Mutating a helical minibinder against a tetratricopeptide repeat protein

Let us begin with the surface that the binder covers. It belongs to a tetratricopeptide repeat protein from Hyphomicrobiales, and it is made of neighbouring helices and a loop. Nonpolar side chains run across it, interspersed with aspartates, glutamines and an arginine. Our binder is a 76-residue miniprotein that lays two helices over this patch. None of the binders here has been made or tested in a laboratory, and every structure and binding effect is a prediction.

The target sequence is: MRRSGFFGGALVLLISASAAQGVGPDWTYLDEDPDYRQARRWIEEKNYQPAIDKLMAILVRQPDSPVLLNWIAFSQRKLKNYPVSKQFYDAALLRDPTYLPALEYQGEWFIETGDMASAKANLEKLAKLCGRCHEWQDLDQAIRKAEAK

The starting binder sequence is: MTEREKTLAFVKELARTLKILNARLKRLKAQLAFLLKAGASKAAIEDTQKKIEITKVILKQLSKMYNKQKAKYKAS

In the starting model, the binder's first helix passes over the target's Ala57 and Val60 and reaches Asp64 in the loop. Its second helix runs from the target's Leu94 and Arg95, past Gln87 and Phe88, to Met56 and Asp53. Every mutation is in the binder, and each mutant is built from and compared with the best design so far, which we call the working design.

We start on the first helix, with tryptophan in place of Glu13. This mutant is predicted to bind far better. The glutamate has no lasting contact with the target, whereas the tryptophan lies against the target's Ala57 and Val60. On the second helix, Lys51 also gains contact with the target's Asp64, and Ile54 with its Leu69. The benefit may come from covering nonpolar surface, from a better seating of the second helix, or from both. Trp13 goes into the working design.

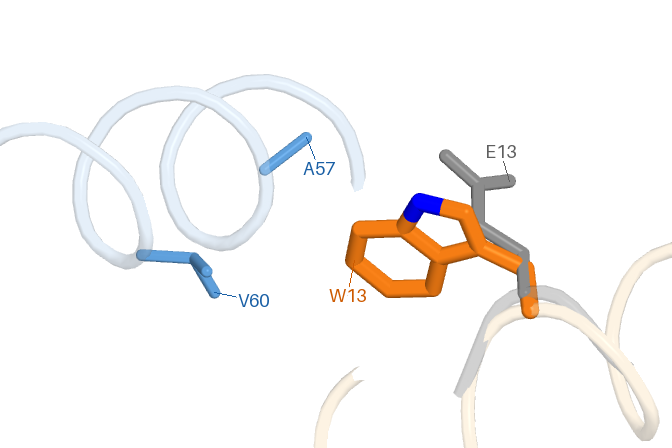
Tryptophan in place of Glu13 beside target Ala57 and Val60, with the old binder laid onto the new pose, the old side chain gray, the new one orange and target residues blue. Throughout, dashed lines are the polar contacts of just the one model drawn; the text goes by what most predictions agree on, which may be fewer bonds.

On the second helix, we put tyrosine in place of Ile54, and it is predicted to weaken binding greatly. The isoleucine nestles against the target's Leu69 and Arg95, but with tyrosine the binder cannot be placed reliably, so we have no new contacts to inspect. A long, rigid ring with a polar tip plausibly does not fit where a compact aliphatic group does. We keep Ile54.

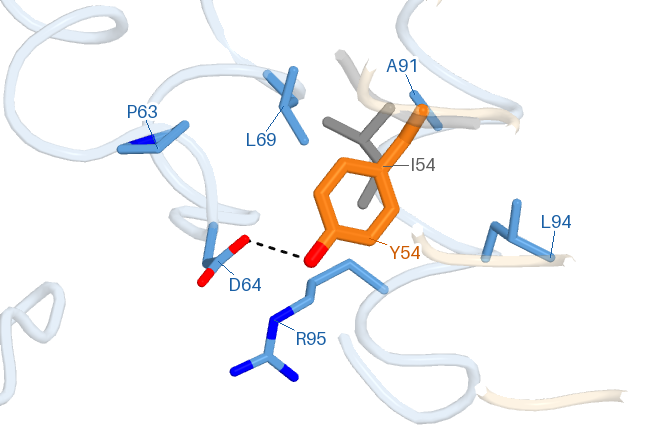
Tyrosine in place of Ile54, among target Pro63, Asp64, Leu69, Ala91, Leu94 and Arg95.

Now take tyrosine in place of Arg24 on the first helix, together with threonine in place of Gln61 on the second. The pair underperforms badly in silico. In the working design, Arg24 rests on the target's Pro63 and forms a salt bridge with its Asp64, while Gln61 lies against its Met56 and Phe88. Tyrosine has no positive charge to offer and threonine has a shorter reach, but the mutant's pose is uncertain and this result cannot divide the blame. Neither mutation is kept.

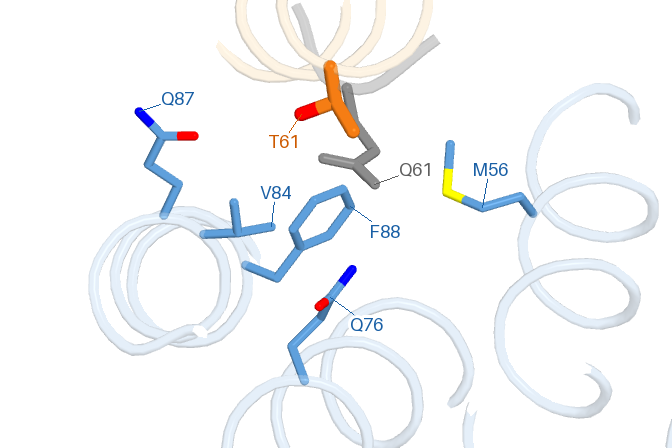
Threonine in place of Gln61, laid onto the earlier design's pose, with target Met56, Gln76, Val84, Gln87 and Phe88.

With tryptophan in place of Val57, midway along the second helix, the binder is predicted to bind far worse. Valine sits against the target's Gln87, Phe88 and Ala91, and the tryptophan mutant finds no dependable position on the target. The likely difficulty is space, since the helices meet closely here and an indole ring is much larger than a valine side chain. Val57 stays.

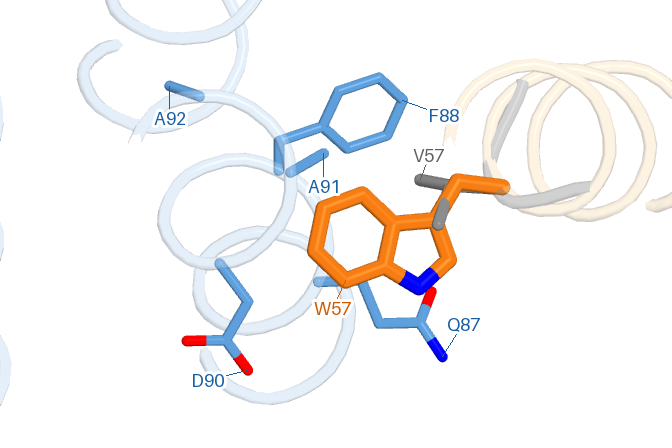
Tryptophan in place of Val57, laid onto the earlier design's pose, with target Gln87, Phe88, Asp90, Ala91 and Ala92.

The next mutant has arginine in place of Ile54 and lysine in place of Ile58, a turn apart on the second helix. Together they are predicted to weaken binding severely. Ile54 ordinarily meets the target's Leu69 and Arg95, and Ile58 its Leu59 and Pro63; after the change, no trustworthy complex emerges. Burying charges against these largely nonpolar partners is probably costly, and the target's Arg95 may add repulsion, though we cannot separate the two mutations. Both isoleucines remain.

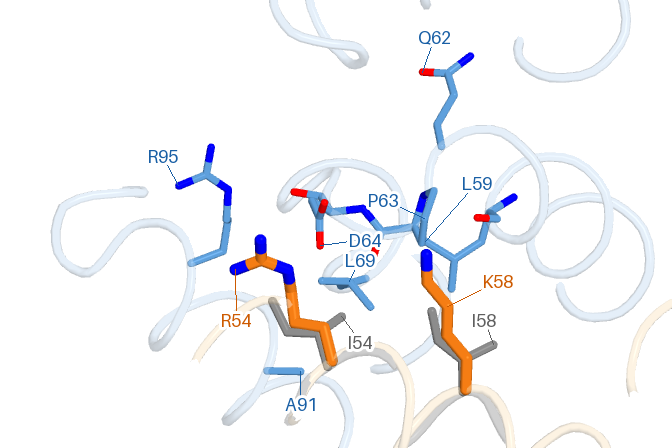
Arginine in place of Ile54 and lysine in place of Ile58, laid onto the earlier design's pose, with target Leu59, Pro63, Leu69, Arg95 and their neighbours.

Earlier in that helix, we try tyrosine in place of Lys50 and glycine in place of Glu53. This mutant underperforms by a wide margin in silico. Both original residues touch the target's Leu94. Tyr50 keeps that contact and adds the target's Asp64 and Arg95, while Gly53 has no steady partner. Elsewhere, the binder's Arg24 gives up Pro63 and its Asp64 salt bridge for a hydrogen bond to the backbone of the target's Val60, Lys51 also loses Asp64, and Gln61 picks up the target's Val84. The ring may crowd the binder's basic residues away from the loop, and glycine may loosen the helix. We discard both.

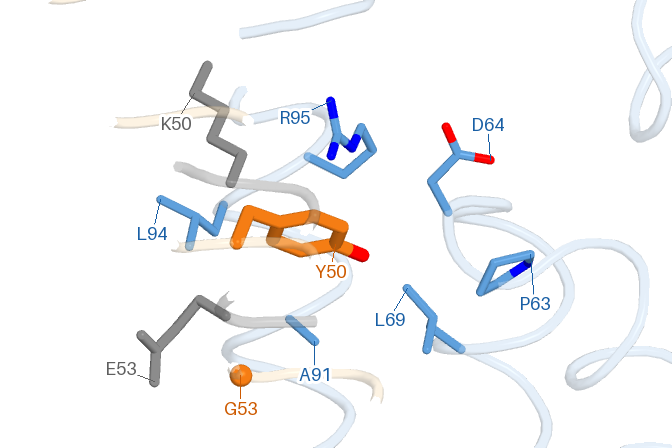
Tyrosine in place of Lys50 and glycine in place of Glu53, with target Pro63, Asp64, Leu69, Ala91, Leu94 and Arg95.

At the other end of the interface, consider leucine in place of Phe10 on the first helix and arginine in place of Met65 on the second. The result is predicted to bind much worse. Phe10 leans on the target's Asp53, a contact that leucine does not maintain. Arg65 forms a salt bridge with that aspartate, but loses the methionine's contact with the target's Met56. The new ion pair apparently does not repay the lost packing, although either mutation could be responsible. The working design is unchanged.

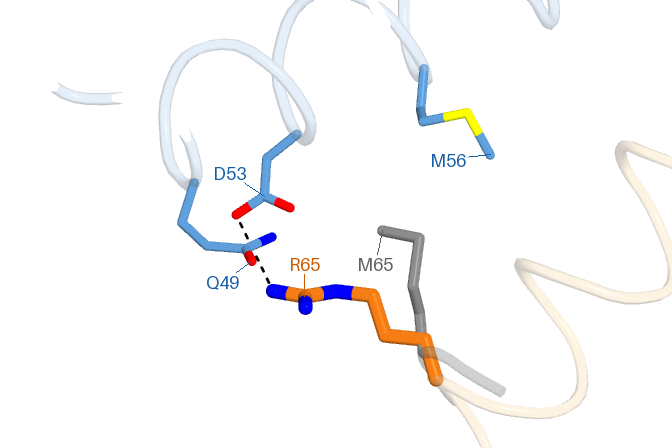
Arginine in place of Met65, near target Gln49, Asp53 and Met56.

Phenylalanine in place of Met65, on its own, is predicted to weaken binding sharply. The contact with the target's Met56 disappears, the ring finds no lasting substitute, and the binder shifts on the target. So being nonpolar seems insufficient here, perhaps because methionine can bend to follow a surface that a rigid ring cannot. We retain Met65.

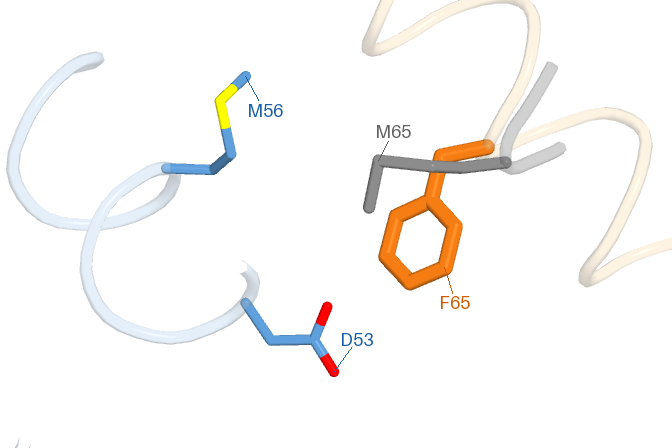
Phenylalanine in place of Met65, near target Asp53 and Met56.

We return to tyrosine in place of Arg24, this time alone, and the mutant is predicted to bind far worse. Arginine's contact with the target's Pro63 and its salt bridge to Asp64 both vanish, and tyrosine holds nothing steadily. The pose moves, with Lys51 leaving the target's Asp64 and Ile54 gaining its Ala91. This suggests that the long, positive side chain anchors the binder to the loop, and Arg24 stays. Since this mutation is so damaging by itself, the effect of its earlier companion, Thr61, remains unknown.

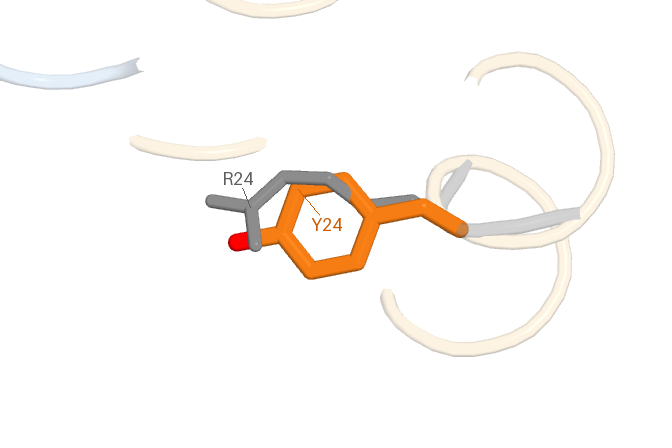
Tyrosine in place of Arg24, with the old binder laid onto the new pose and no target residue near enough to be drawn.

Glutamate in place of Lys60, on the second helix, leaves predicted binding about the same. The lysine only grazes the target's Gln87, whereas the glutamate makes a hydrogen bond to it; meanwhile the binder's Glu53 loses the target's Leu94. These changes may cancel, or a hydrogen bond at the rim may be worth little because water competes for it. We stay with Lys60.

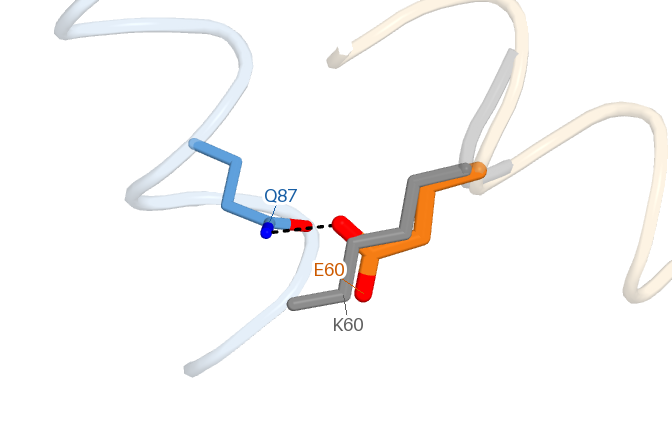
Glutamate in place of Lys60, beside target Gln87.

Back on the first helix, we put methionine in place of Leu21. It outperforms the working design in silico. Leucine just brushes the target's Val60, while methionine settles against both Val60 and Pro63. Its longer, unbranched chain seems to reach nonpolar surface at the start of the loop that leucine falls short of. Met21 is carried forward.

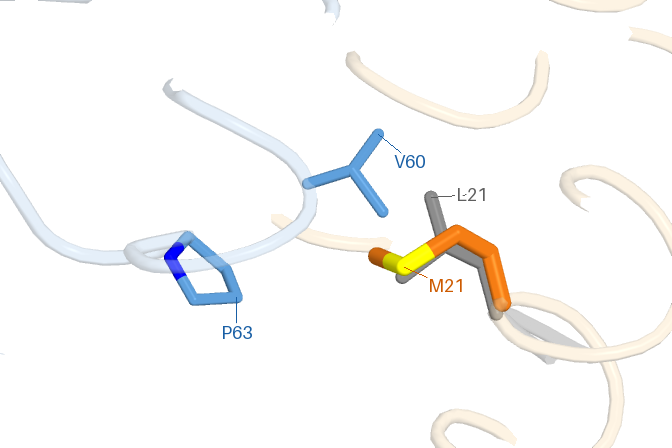
Methionine in place of Leu21, beside target Val60 and Pro63.

On the same helix, we combine glutamate in place of Trp13, restoring the starting residue, with leucine in place of Thr17. The combination is predicted to strengthen binding. Trp13 by now rests only on the target's Ala57, which glutamate scarcely reaches. Where Thr17 meets only the target's Val60, however, Leu17 spans Ala57 and Val60, and the binder's Ile20 joins it at Val60. Leucine may be taking over the surface that tryptophan once covered, but we cannot assign the gain to either mutation. Both enter the working design.

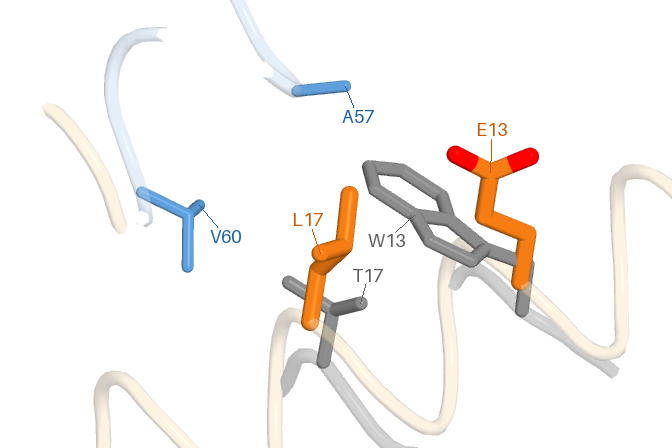
Glutamate in place of Trp13 and leucine in place of Thr17, beside target Ala57 and Val60.

Next comes serine in place of Val57 on the second helix, a mutant that is predicted to bind worse. Valine touches the target's Gln87 and Phe88. Serine stays against Gln87 and adds a backbone hydrogen bond with it, but loses Phe88, and the binder's Met21 slips off the target's Pro63. Taken with the tryptophan result, this suggests a site suited to a small nonpolar group. We keep the valine.

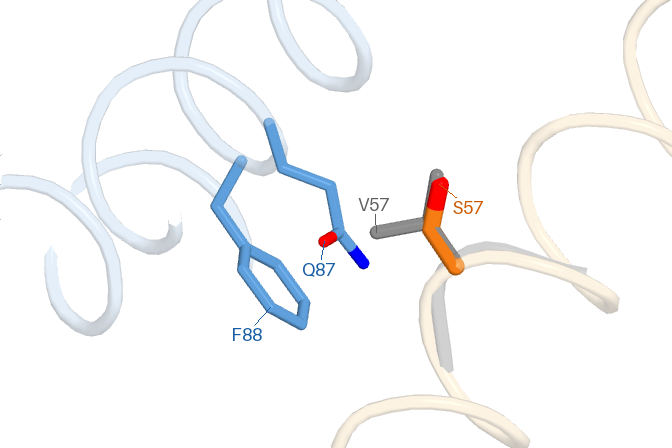
Serine in place of Val57, beside target Gln87 and Phe88.

With aspartate in place of Leu17 on the first helix, the binder performs about equally in silico. Aspartate keeps the target's Val60 but not Ala57. The binder's Leu62 gains contact with Val60, while Met21 loses the target's Pro63. The contacts do not readily explain why a charge is tolerated, and the result cautions us against crediting the earlier gain simply to leucine's nonpolar character. Leu17 stays in the working design.

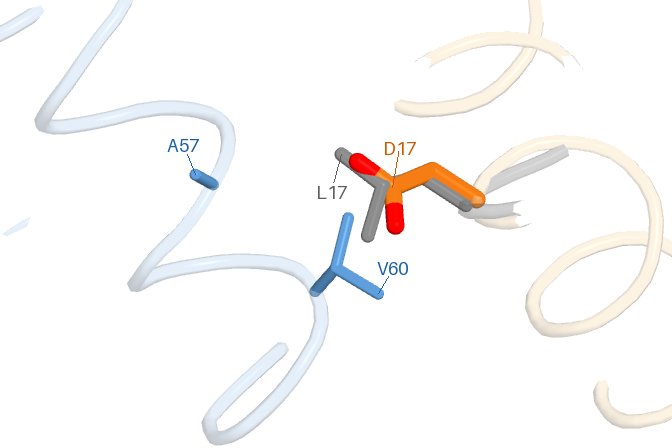
Aspartate in place of Leu17, with the old binder laid onto the new pose, beside target Ala57 and Val60.

On the second helix, tryptophan in place of Lys50 is predicted to weaken binding. Either side chain lies against the target's Leu94, so the larger ring brings no new partner, and the contacts leave the loss unexplained. Lys50 is retained.

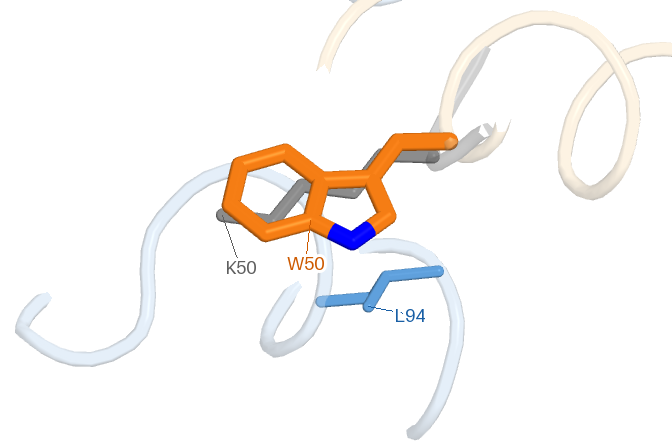
Tryptophan in place of Lys50, beside target Leu94.

Now we pair phenylalanine in place of Lys50 with tyrosine in place of Lys60. In silico, this mutant underperforms heavily. Phe50 keeps the target's Leu94 and reaches its Arg95, while the binder's Ile54 loses that same arginine. Tyr60 has no steady contact, where lysine has a faint one with the target's Gln87. The phenyl ring may disturb the fit of Ile54, though neither mutation is isolated here. We adopt neither.

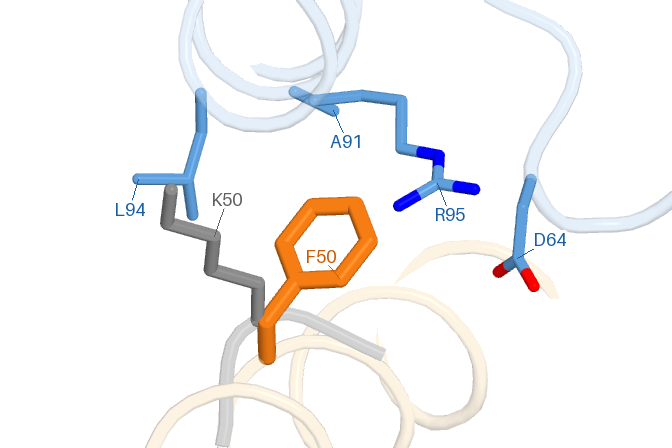
Phenylalanine in place of Lys50, with target Asp64, Ala91, Leu94 and Arg95.

The best design overall is therefore the working design with leucine in place of Thr17 and methionine in place of Leu21, position 13 having returned to glutamate. It is predicted to bind far better than the starting binder, and its interface is modelled with confidence.

Its sequence is: MTEREKTLAFVKELARLLKIMNARLKRLKAQLAFLLKAGASKAAIEDTQKKIEITKVILKQLSKMYNKQKAKYKAS

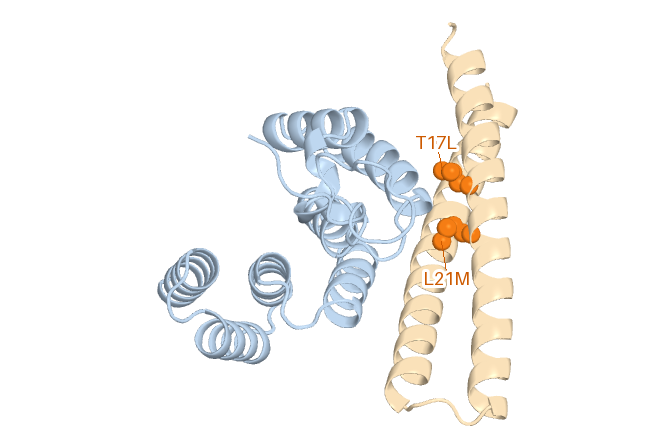
The whole final complex, with the target pale blue, the binder pale orange and the side chains that differ from the start as orange spheres.

So what does this target want from a binder? Along the second helix, the predictions favor aliphatic side chains of the appropriate size: Ile54 against the target's Leu69, Ala91 and Arg95, Val57 against its Gln87 and Phe88, Ile58 against its Leu59 and Pro63, and a flexible Met65 against its Asp53 and Met56. The binder's Gln61 and Leu62 also cover Met56. On the first helix, they favor Arg24, paired with the target's Asp64, and a long, flexible Met21 reaching its Val60 and Pro63. Phe10 rests on the target's Asp53, though it is never changed alone. Added cover over the target's Ala57 and Val60, from position 13 or 17, accompanies predicted gains, yet position 17 also accepts aspartate, much as position 60 accepts glutamate.

The predictions disfavor the aromatic replacements tried at binder positions 24, 50, 54, 57 and 65, positive charges at 54 and 58 together, and serine at 57. On this surface, they favor preserving close nonpolar packing and the salt bridge to the loop over trading either for a new polar contact.